# A minibinder against a strand edge of a DNA polymerase

A phenylalanine stood out among the smaller hydrophobic side chains at the binding site of the target, a DNA-directed DNA polymerase from Enterobacteriaceae. The site comprised strands, an adjoining loop and flanking helices, and the binder had 72 residues. All structures were modeled, so every effect on binding reported here is a prediction.

Target sequence: MRSWKKRRVFAFDTETDSLDNISANLVGLSFAIEPGVAAYIPVAHDYLDAPDQISRERALELLKPLLEDEKALKVGQNLKYDRGILANYGIELRGIAFDTMLESYILNSVAGRHDMDSLAERWLKHKTITFEEIAGKGKNQLTFNQIALEEAGRYAAEDADVTLQLHLKMWPDLQNTKGR

Starting binder: QDDDAIIAVILKRKDDDEPSAYLFSVRFDDGELKIYVYDPETDEFRELSEDEEELAYLLLSALFGEDVVKRR

Predicted starting complex, target first:
Amino acid sequence: MRSWKKRRVFAFDTETDSLDNISANLVGLSFAIEPGVAAYIPVAHDYLDAPDQISRERALELLKPLLEDEKALKVGQNLKYDRGILANYGIELRGIAFDTMLESYILNSVAGRHDMDSLAERWLKHKTITFEEIAGKGKNQLTFNQIALEEAGRYAAEDADVTLQLHLKMWPDLQNTKGR
Amino acid sequence: QDDDAIIAVILKRKDDDEPSAYLFSVRFDDGELKIYVYDPETDEFRELSEDEEELAYLLLSALFGEDVVKRR
């Protein structure tokens, strides 16, 4: 616990209601602080009878010290996207240290796909929860804000946990492979 | 300032065991931190067990800082 605070590395991800960066709204944030320990904080789920949630603005106010702390090192999958989302809300994401999509690309052999689900099976022997499992398929597929909190949280927290664990597995190989 | 509850879904995984998922309600009420966990069997929020309390405080202190957690 004490050592975590000094030079902590955590996985971070945002969930939005759209893939369009210009119009996407933040629905929740996920974090993994150590392997097997992750959280999802919903801020804008709006399905019928959705539980009361902390407002987006207040959640970001509380999280701003962590998100803007350059000494709190972030791991993510394509964190450039998340930085853009947060900038729309006045948060300047700092401490972007590792990106598992980039790490996978650098380690790229002829064999691997770079999506998180493929990497999780390859490196961790773990089958992830898919978006289709919680949102459905086709024309009736839900957007993230429409998914029930427990299901959305399991998915988003697992994604953050997997991201952290992938980084921890791949990083030693990157250091050995790059020729230093 | 007192907000509505923060809903947090927390996963705890140990080795190859099935991960435990917790739906926590975290409130700041008059500067006091109050945490409850959703019990799907009763469809109600209940008091935390000792293990659940340890997990919740680990995550909350990491995300919001020790000062927030110590207000309890």
């Amino acid at each position: 616990m004490r050592s975590w605070k000094k030079r902590r590395v955590f996985a971070f991800d945002t969930e939005t209601d759209s893939l369009d960066n210009i119009s996407a709204n933040l629905v929740g944030l996920s974090f993994a602080i150590e392997p097997g320990v992750a959280a999802y904080i919903p801020v804008a789920h709006d399905y019928l009878d959705a539980p009361d949630q902390i407002s987006r603005e207040r959640a970001l106010e509380l999280l701003k010290p962590l998100l803007e702390d350059e000494k709190a090192l972030k791991v993510g999958q394509n964190l450039k996207y998340d930085r853009g989302i947060l900038a729309n809300y006045g948060i300047e994401l700092r401490g972007i240290a590792f990106d598992t999509m980039l790490e996978s690309y650098i380690l790229n052999s002829v064999a691997g796909r770079h999506d998180m689900d493929s990497l999780a099976e390859r490196w961790l022997k773990h089958k992830t929860i898919t978006f289709e499992e919680i949102a459905g398929k086709g024309k009736n597929q839900l957007t993230f804000n429409q998914i029930a909190l427990e299901e959305a949280g399991r998915y988003a927290a697992e994604d953050a946990d997997v991201t952290l664990q992938l980084h921890l597995k791949m990083w030693p190989d990157l250091q050995n492979t790059k020729g230093r | 300032q007192d907000d509505d509850a923060i809903i947090a879904v927390i996963l705890k995984r140990k080795d190859d065991d099935e991960p435990s998922a917790y739906l926590f309600s975290v409130r700041f009420d008059d500067g006091e931190l109050k945490i409850y966990v959703y019990d799907p069997e009763t469809d109600e929020f209940r008091e935390l067990s000792e293990d659940e309390e340890e997990l919740a405080y680990l995550l909350l202190s990491a995300l919001f800082g020790e000062d927030v957690v110590k207000r309890r």

Initially, Val9 and Leu11 of the binder's first strand, with Arg13 just beyond it, formed backbone hydrogen bonds to target Tyr40, Ala38 and Gly36. The binder's first helix covered a hydrophobic patch that included target Phe31, Ile33, Leu62 and Leu63. Every change was made in the binder and compared with the parent sequence, the best design up to that point.

## Valine in place of Leu59

With valine at position 59, the binder was predicted to bind far better. Leu59, in the first helix, had packed against target Ile33, Val37 and Ala39, whereas valine reached only Ile33. Binder Ile6 and Leu63 both gained contact with target Ile41, suggesting that the shorter side chain let the surrounding surfaces fit together better. This design became the parent sequence.

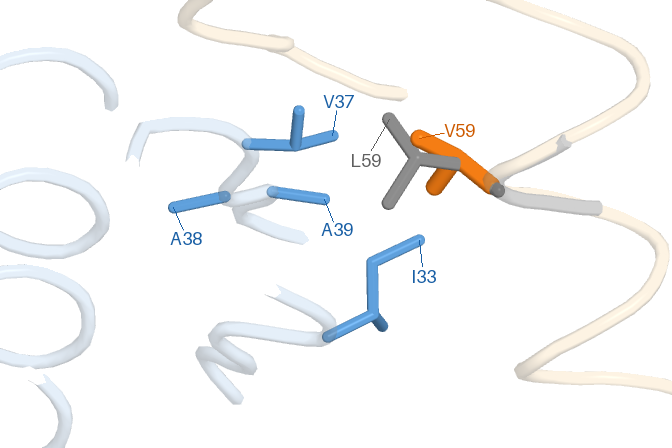
Valine in place of Leu59 near target Ile33, Val37 and Ala39, with the old side chain gray, the new one orange and target residues blue. Only one of the repeated predictions is pictured each time, with dashes for its possible hydrogen bonds; the text follows the consensus of the predictions, so the two can differ.

## Histidine in place of Lys12 and tyrosine in place of Phe64

Against the target, this double variant was predicted to perform worse than the parent sequence. Loop residue Lys12 had packed on target Val37, which histidine only grazed. Tyr64 retained the contacts of Phe64 with target Leu62 and Leu63 but brought a hydroxyl to a nonpolar surface. Either change could have been responsible, and neither was kept.

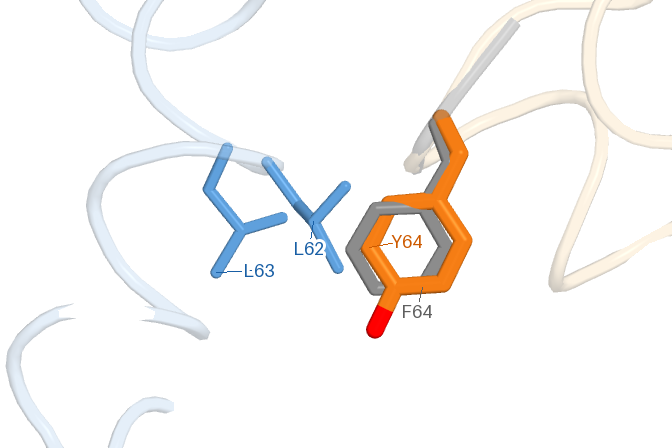
Tyrosine in place of Phe64, with target Leu62 and Leu63.

## Alanine in place of Leu23

Alanine at position 23 left the parent sequence matched in predicted binding. Leu23, on the second strand, had only brushed target Glu150, and alanine made no stable contact, so there was apparently little to lose. Leucine was retained.

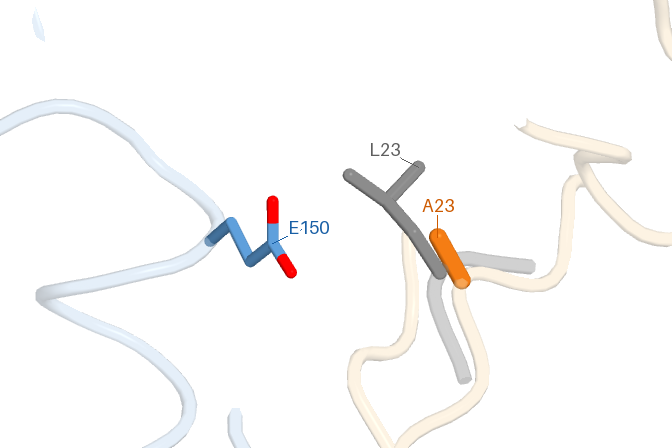
Alanine in place of Leu23, with target Glu150.

## Arginine in place of Ala62

With arginine at position 62, the binder was expected to bind about as well as before. Like alanine, it packed from the first helix onto target Ile33, and it added a hydrogen bond to that residue's backbone and a salt bridge with target Glu34. The cost of desolvating and ordering a flexible, charged side chain may have offset these bonds. The change was not adopted.

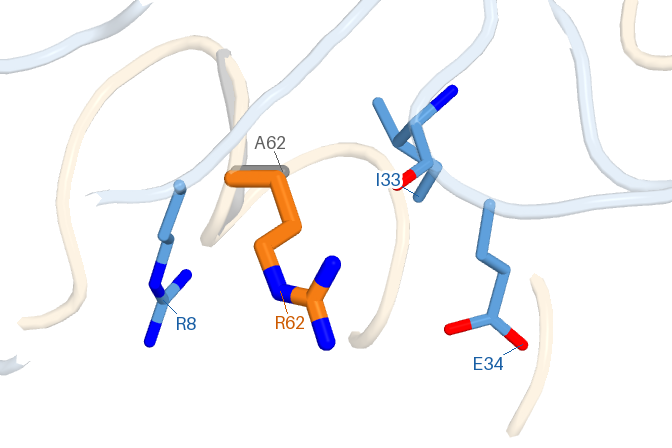
Arginine in place of Ala62, with target Arg8, Ile33 and Glu34.

## Methionine in place of Ile7 and tyrosine in place of Ala21

This variant performed better than the parent sequence in the predictions. Ile7, on the first strand, had packed against target Pro42 and Leu149, whereas methionine lightly touched Ala39, Tyr40 and Ile41. On the second strand, Ala21 had reached only target Arg154. Tyrosine lay along that target helix, contacting Glu150, Gly153 and Arg154 and hydrogen bonding to the Leu149 backbone. A glycine leaves room for a ring, which may have helped, although neither change was tested alone.

Both changes were carried forward. The binder also shifted, and in the new parent sequence its Ala8, Ile10 and Lys12 paired with target Tyr40, Ala38 and Gly36, one residue away from the starting register.

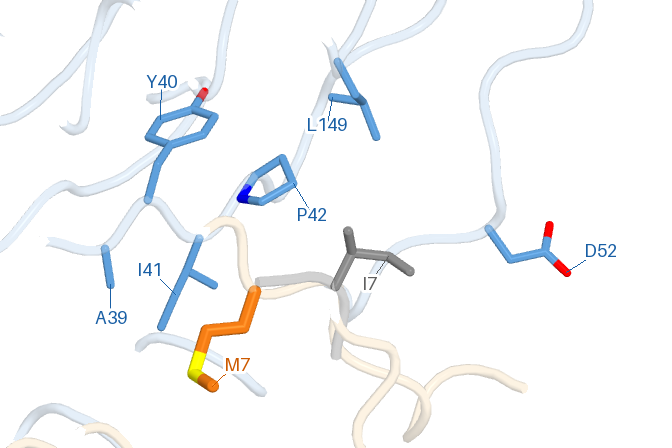
Methionine in place of Ile7, with target Ala39, Tyr40, Ile41, Pro42 and Leu149.

## Alanine in place of Glu66

Alanine at position 66 yielded a design predicted to equal the parent sequence. The pose moved, but neither side chain made lasting contact with the target from this spot in the second helix. Glutamate stayed.

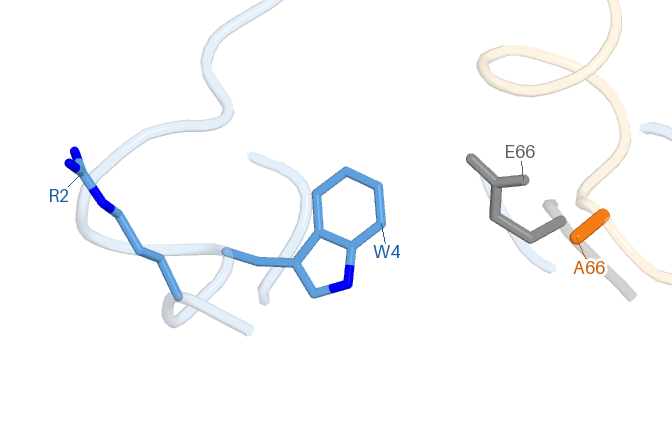
Alanine in place of Glu66, with target Arg2 and Trp4.

## Glutamate in place of Gln1 and arginine in place of Lys12

With both changes in place, predicted binding was about the same. Position 1 lost its faint contact with target Asp52, and Arg12 only grazed target Gly36, to which Lys12 had made a backbone hydrogen bond. In the shifted pose, binder Asp4 gained a salt bridge with target Arg58, possibly compensating. Neither change was kept.

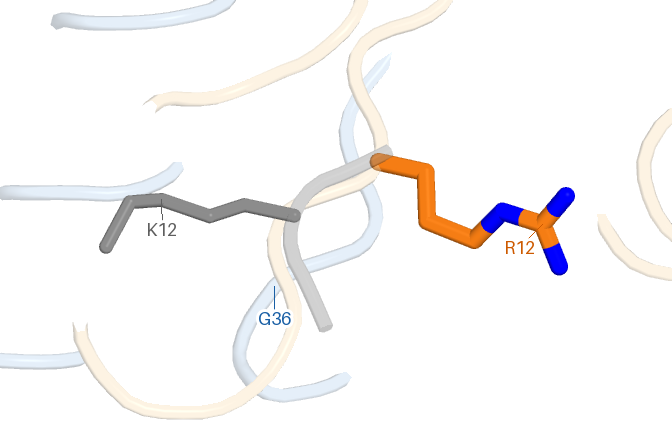
Arginine in place of Lys12, with target Gly36.

## Tyrosine in place of Phe64

Against the target, this single variant was predicted to perform worse than the parent sequence. The ring still packed on target Leu62 and Leu63, but the binder moved, and its Val9 paired with target Tyr40 as in the starting design. The added hydroxyl was probably unwelcome among the leucines, which could also account for the earlier double variant. Phenylalanine was retained.

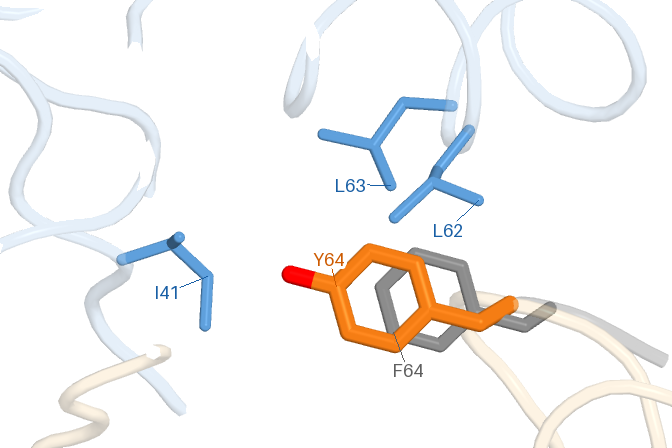
Tyrosine in place of Phe64, with target Ile41, Leu62 and Leu63.

## Glutamine in place of Leu63

Glutamine at binder position 63 left the parent sequence the far better binder in the predictions. Both side chains packed from the first helix onto target Phe31, although the pose shifted. Burying a polar amide in this hydrophobic patch was the likely penalty, and the change was dropped.

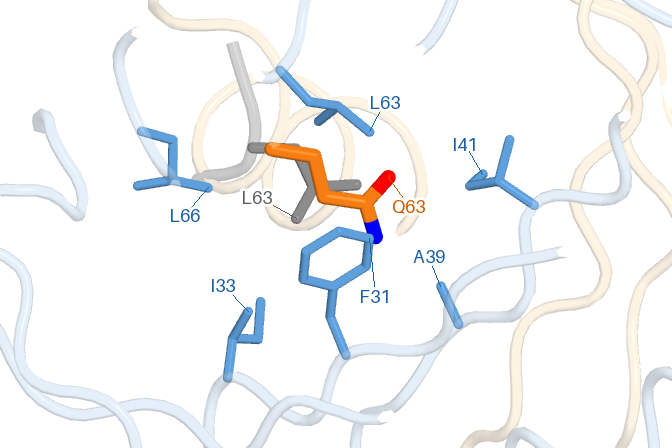
Glutamine in place of binder Leu63, with target Phe31, Ile33, Ile41 and Leu66.

## Lysine in place of Ala8

With lysine at position 8, the binder was predicted to bind far worse. Ala8 had made a backbone hydrogen bond with target Tyr40, whereas lysine packed on Pro42. Binder Ile10 moved from target Ala38 to Tyr40, a slip of two residues. The long, charged side chain apparently could not fit where alanine had sat, and it was rejected.

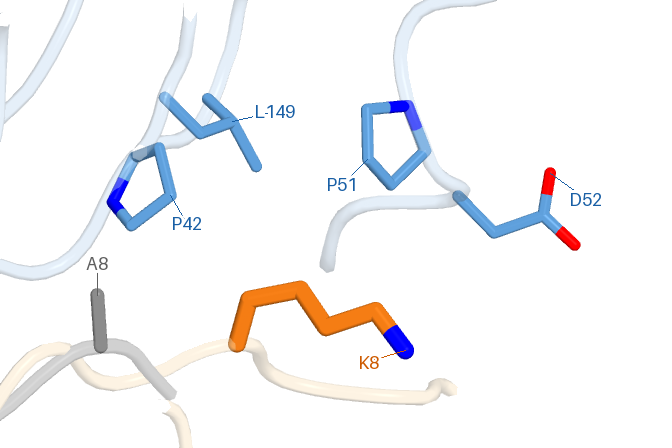
Lysine in place of Ala8, with the old binder laid onto the new pose beside target Pro42, Pro51, Asp52 and Leu149.

## Valine in place of Met7

The valine variant performed on par with the parent sequence in the predictions. It traded the light contacts of methionine with target Ala39, Tyr40 and Ile41 for packing on Ile41. This strand position seemed to accept either hydrophobic shape, and methionine remained.

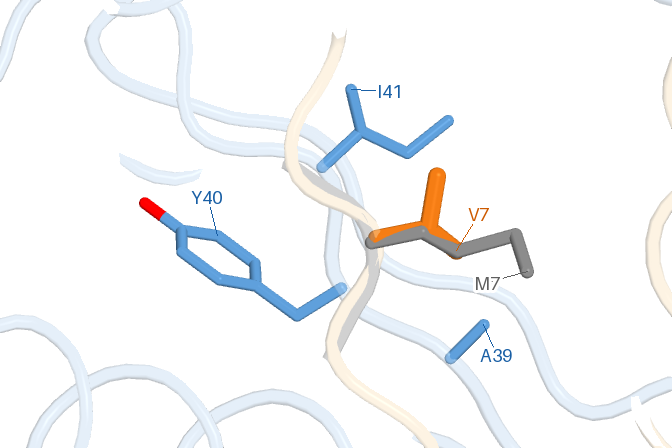
Valine in place of Met7, with target Ala39, Tyr40 and Ile41.

## Isoleucine in place of Leu63

Isoleucine at binder position 63 was expected to match the parent sequence. It kept the contact with target Phe31 despite a shift in pose, presumably because it preserved the size and nonpolar character of leucine. The change was not carried forward.

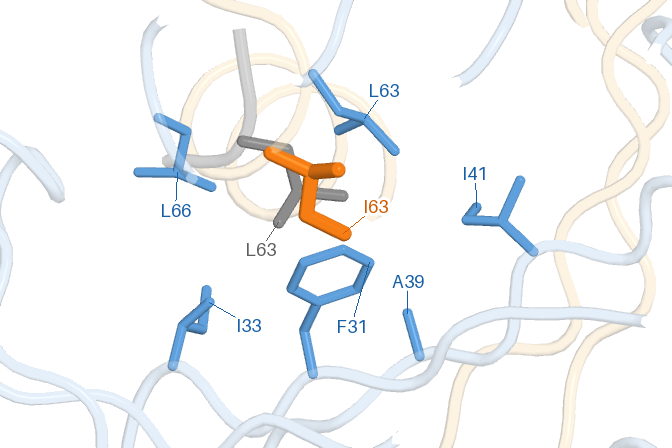
Isoleucine in place of binder Leu63, with target Phe31, Ile33, Ile41 and Leu66.

## Tyrosine in place of Leu63

With tyrosine at binder position 63, predicted binding was far worse. Tyrosine kept the packing on target Phe31, hydrogen bonded to its backbone and also reached Ile33. However, the binder shifted and its Val9 again paired with target Tyr40. The bulky, polar-tipped ring probably fitted poorly despite its extra contacts, and leucine was kept.

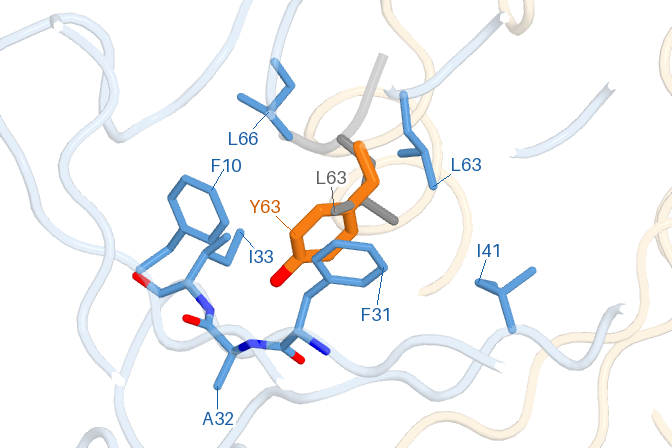
Tyrosine in place of binder Leu63, with target Phe10, Phe31, Ile33 and Ile41.

## Aspartate in place of Gln1

Against the target, the aspartate variant was predicted to perform like the parent sequence. It lost only the marginal contact of Gln1 with target Asp52, consistent with a minor role for the terminal residue. The change was set aside.

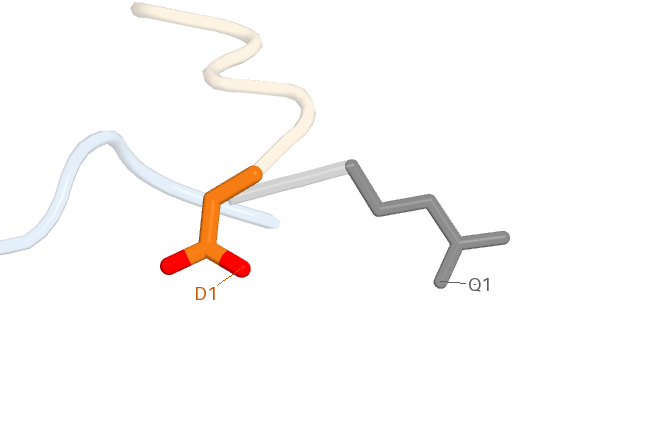
Aspartate in place of Gln1, with the old binder laid onto the new pose and no target residue close enough to draw.

## Valine in place of Ala8 and methionine in place of Leu63

Together, these changes left the parent sequence matched in predicted binding. Val8 only brushed target Ala39 and Tyr40, without the backbone hydrogen bond that alanine had made, and the pose shifted. Binder Met63 kept target Phe31 and also reached Ala39 and Ile41, as suits a flexible nonpolar chain. Opposing effects could have canceled, and neither change was adopted.

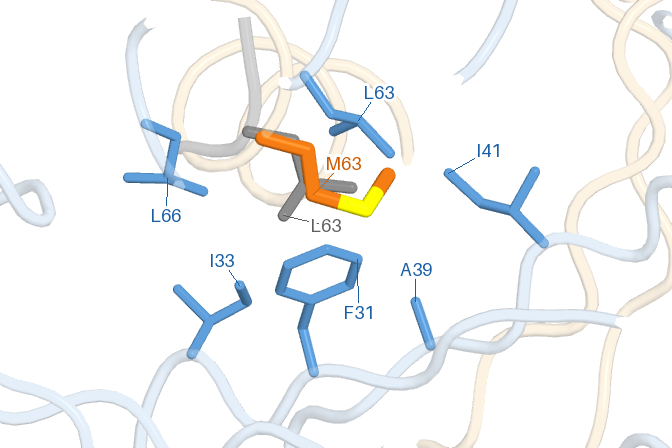
Methionine in place of binder Leu63, with target Phe31, Ala39 and Ile41.

## Valine in place of Ile10

With valine at position 10, the binder was expected to bind about the same. It lost the packing of isoleucine on target Ala38 and Glu158 but kept the Ala157 contact and the backbone hydrogen bond to Ala38. Those two may have mattered more than the extra carbon. Isoleucine stayed.

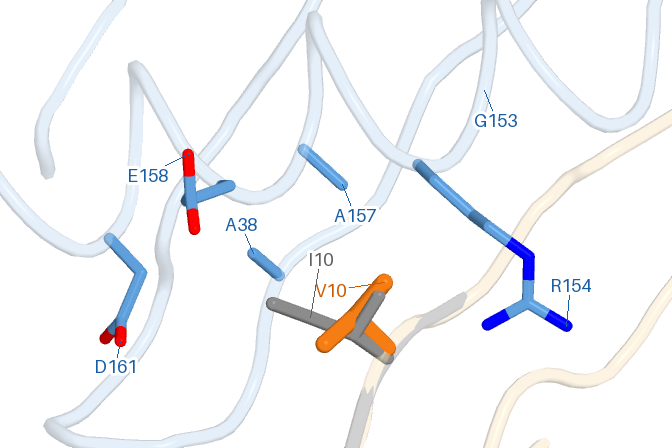
Valine in place of Ile10, with target Ala38, Ala157 and Glu158.

## Histidine in place of Leu11 and phenylalanine in place of Leu55

This variant performed on par with the parent sequence in the predictions. At strand position 11, both side chains only grazed target Gly36 and Val37. In the first helix, Phe55 packed on Val37, which leucine had merely brushed, while binder Tyr21 lost contact with target Gly153. These small exchanges apparently balanced, and neither change was kept.

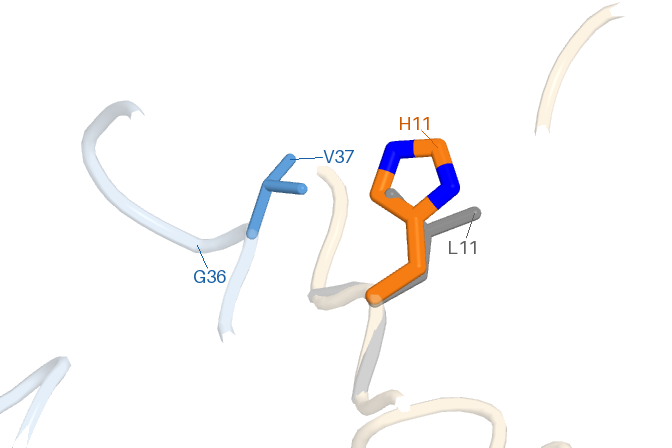
Histidine in place of Leu11, with target Gly36 and Val37.

## Tyrosine in place of Val68

Tyrosine at position 68 gave a design predicted to outperform the parent sequence. Valine, in the second helix, had made no stable contact, whereas the longer tyrosine packed on target Leu62. It probably extended the covered hydrophobic surface at a rim where its hydroxyl could stay solvated. The change was kept.

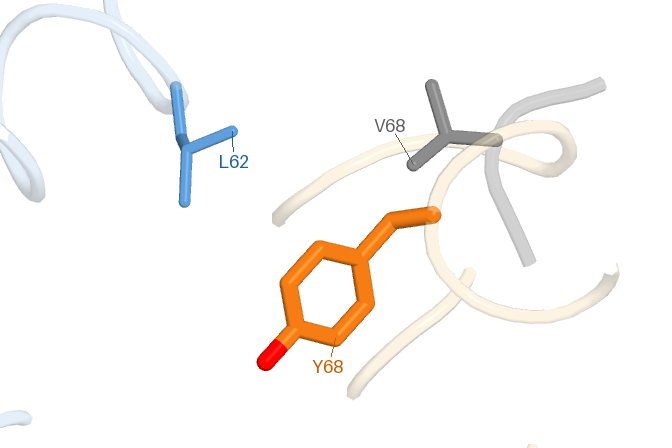
Tyrosine in place of Val68, with target Leu62.

## The resulting binder

The best design overall carried Val59, Met7, Tyr21 and Tyr68. It was predicted to bind far better than the starting binder, with a confidently modeled interface.

Final binder: QDDDAIMAVILKRKDDDEPSYYLFSVRFDDGELKIYVYDPETDEFRELSEDEEELAYLVLSALFGEDYVKRR

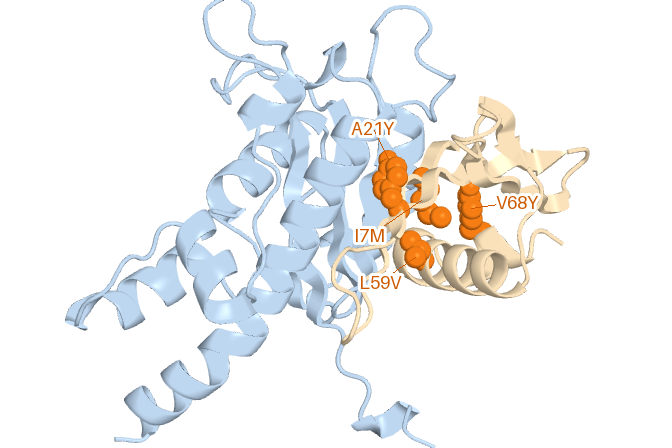
The whole final complex, with the target pale blue, the binder pale orange and side chains that differ from the start as orange spheres.

## What the target wants from a binder

The predictions favored a strand that paired with target Tyr40, Ala38 and Gly36 through binder positions 8, 10 and 12. Position 8 suited a small side chain, and positions 7 and 10 accepted modest hydrophobic ones. Tyrosine at 21 covered the target helix around Gly153, although its benefit was seen only together with Met7.

Over the hydrophobic patch, the predictions favored valine over leucine at binder position 59 and a medium-sized nonpolar side chain at 63 against target Phe31. They also favored phenylalanine at 64 against target Leu62 and Leu63, with tyrosine at 68 adding cover on Leu62.

The changes to avoid, on these predictions, were lysine at 8, glutamine or tyrosine at 63, and tyrosine at 64. Extra polar bonds from position 62 and the changes tried at 1, 23 and 66 brought no predicted benefit.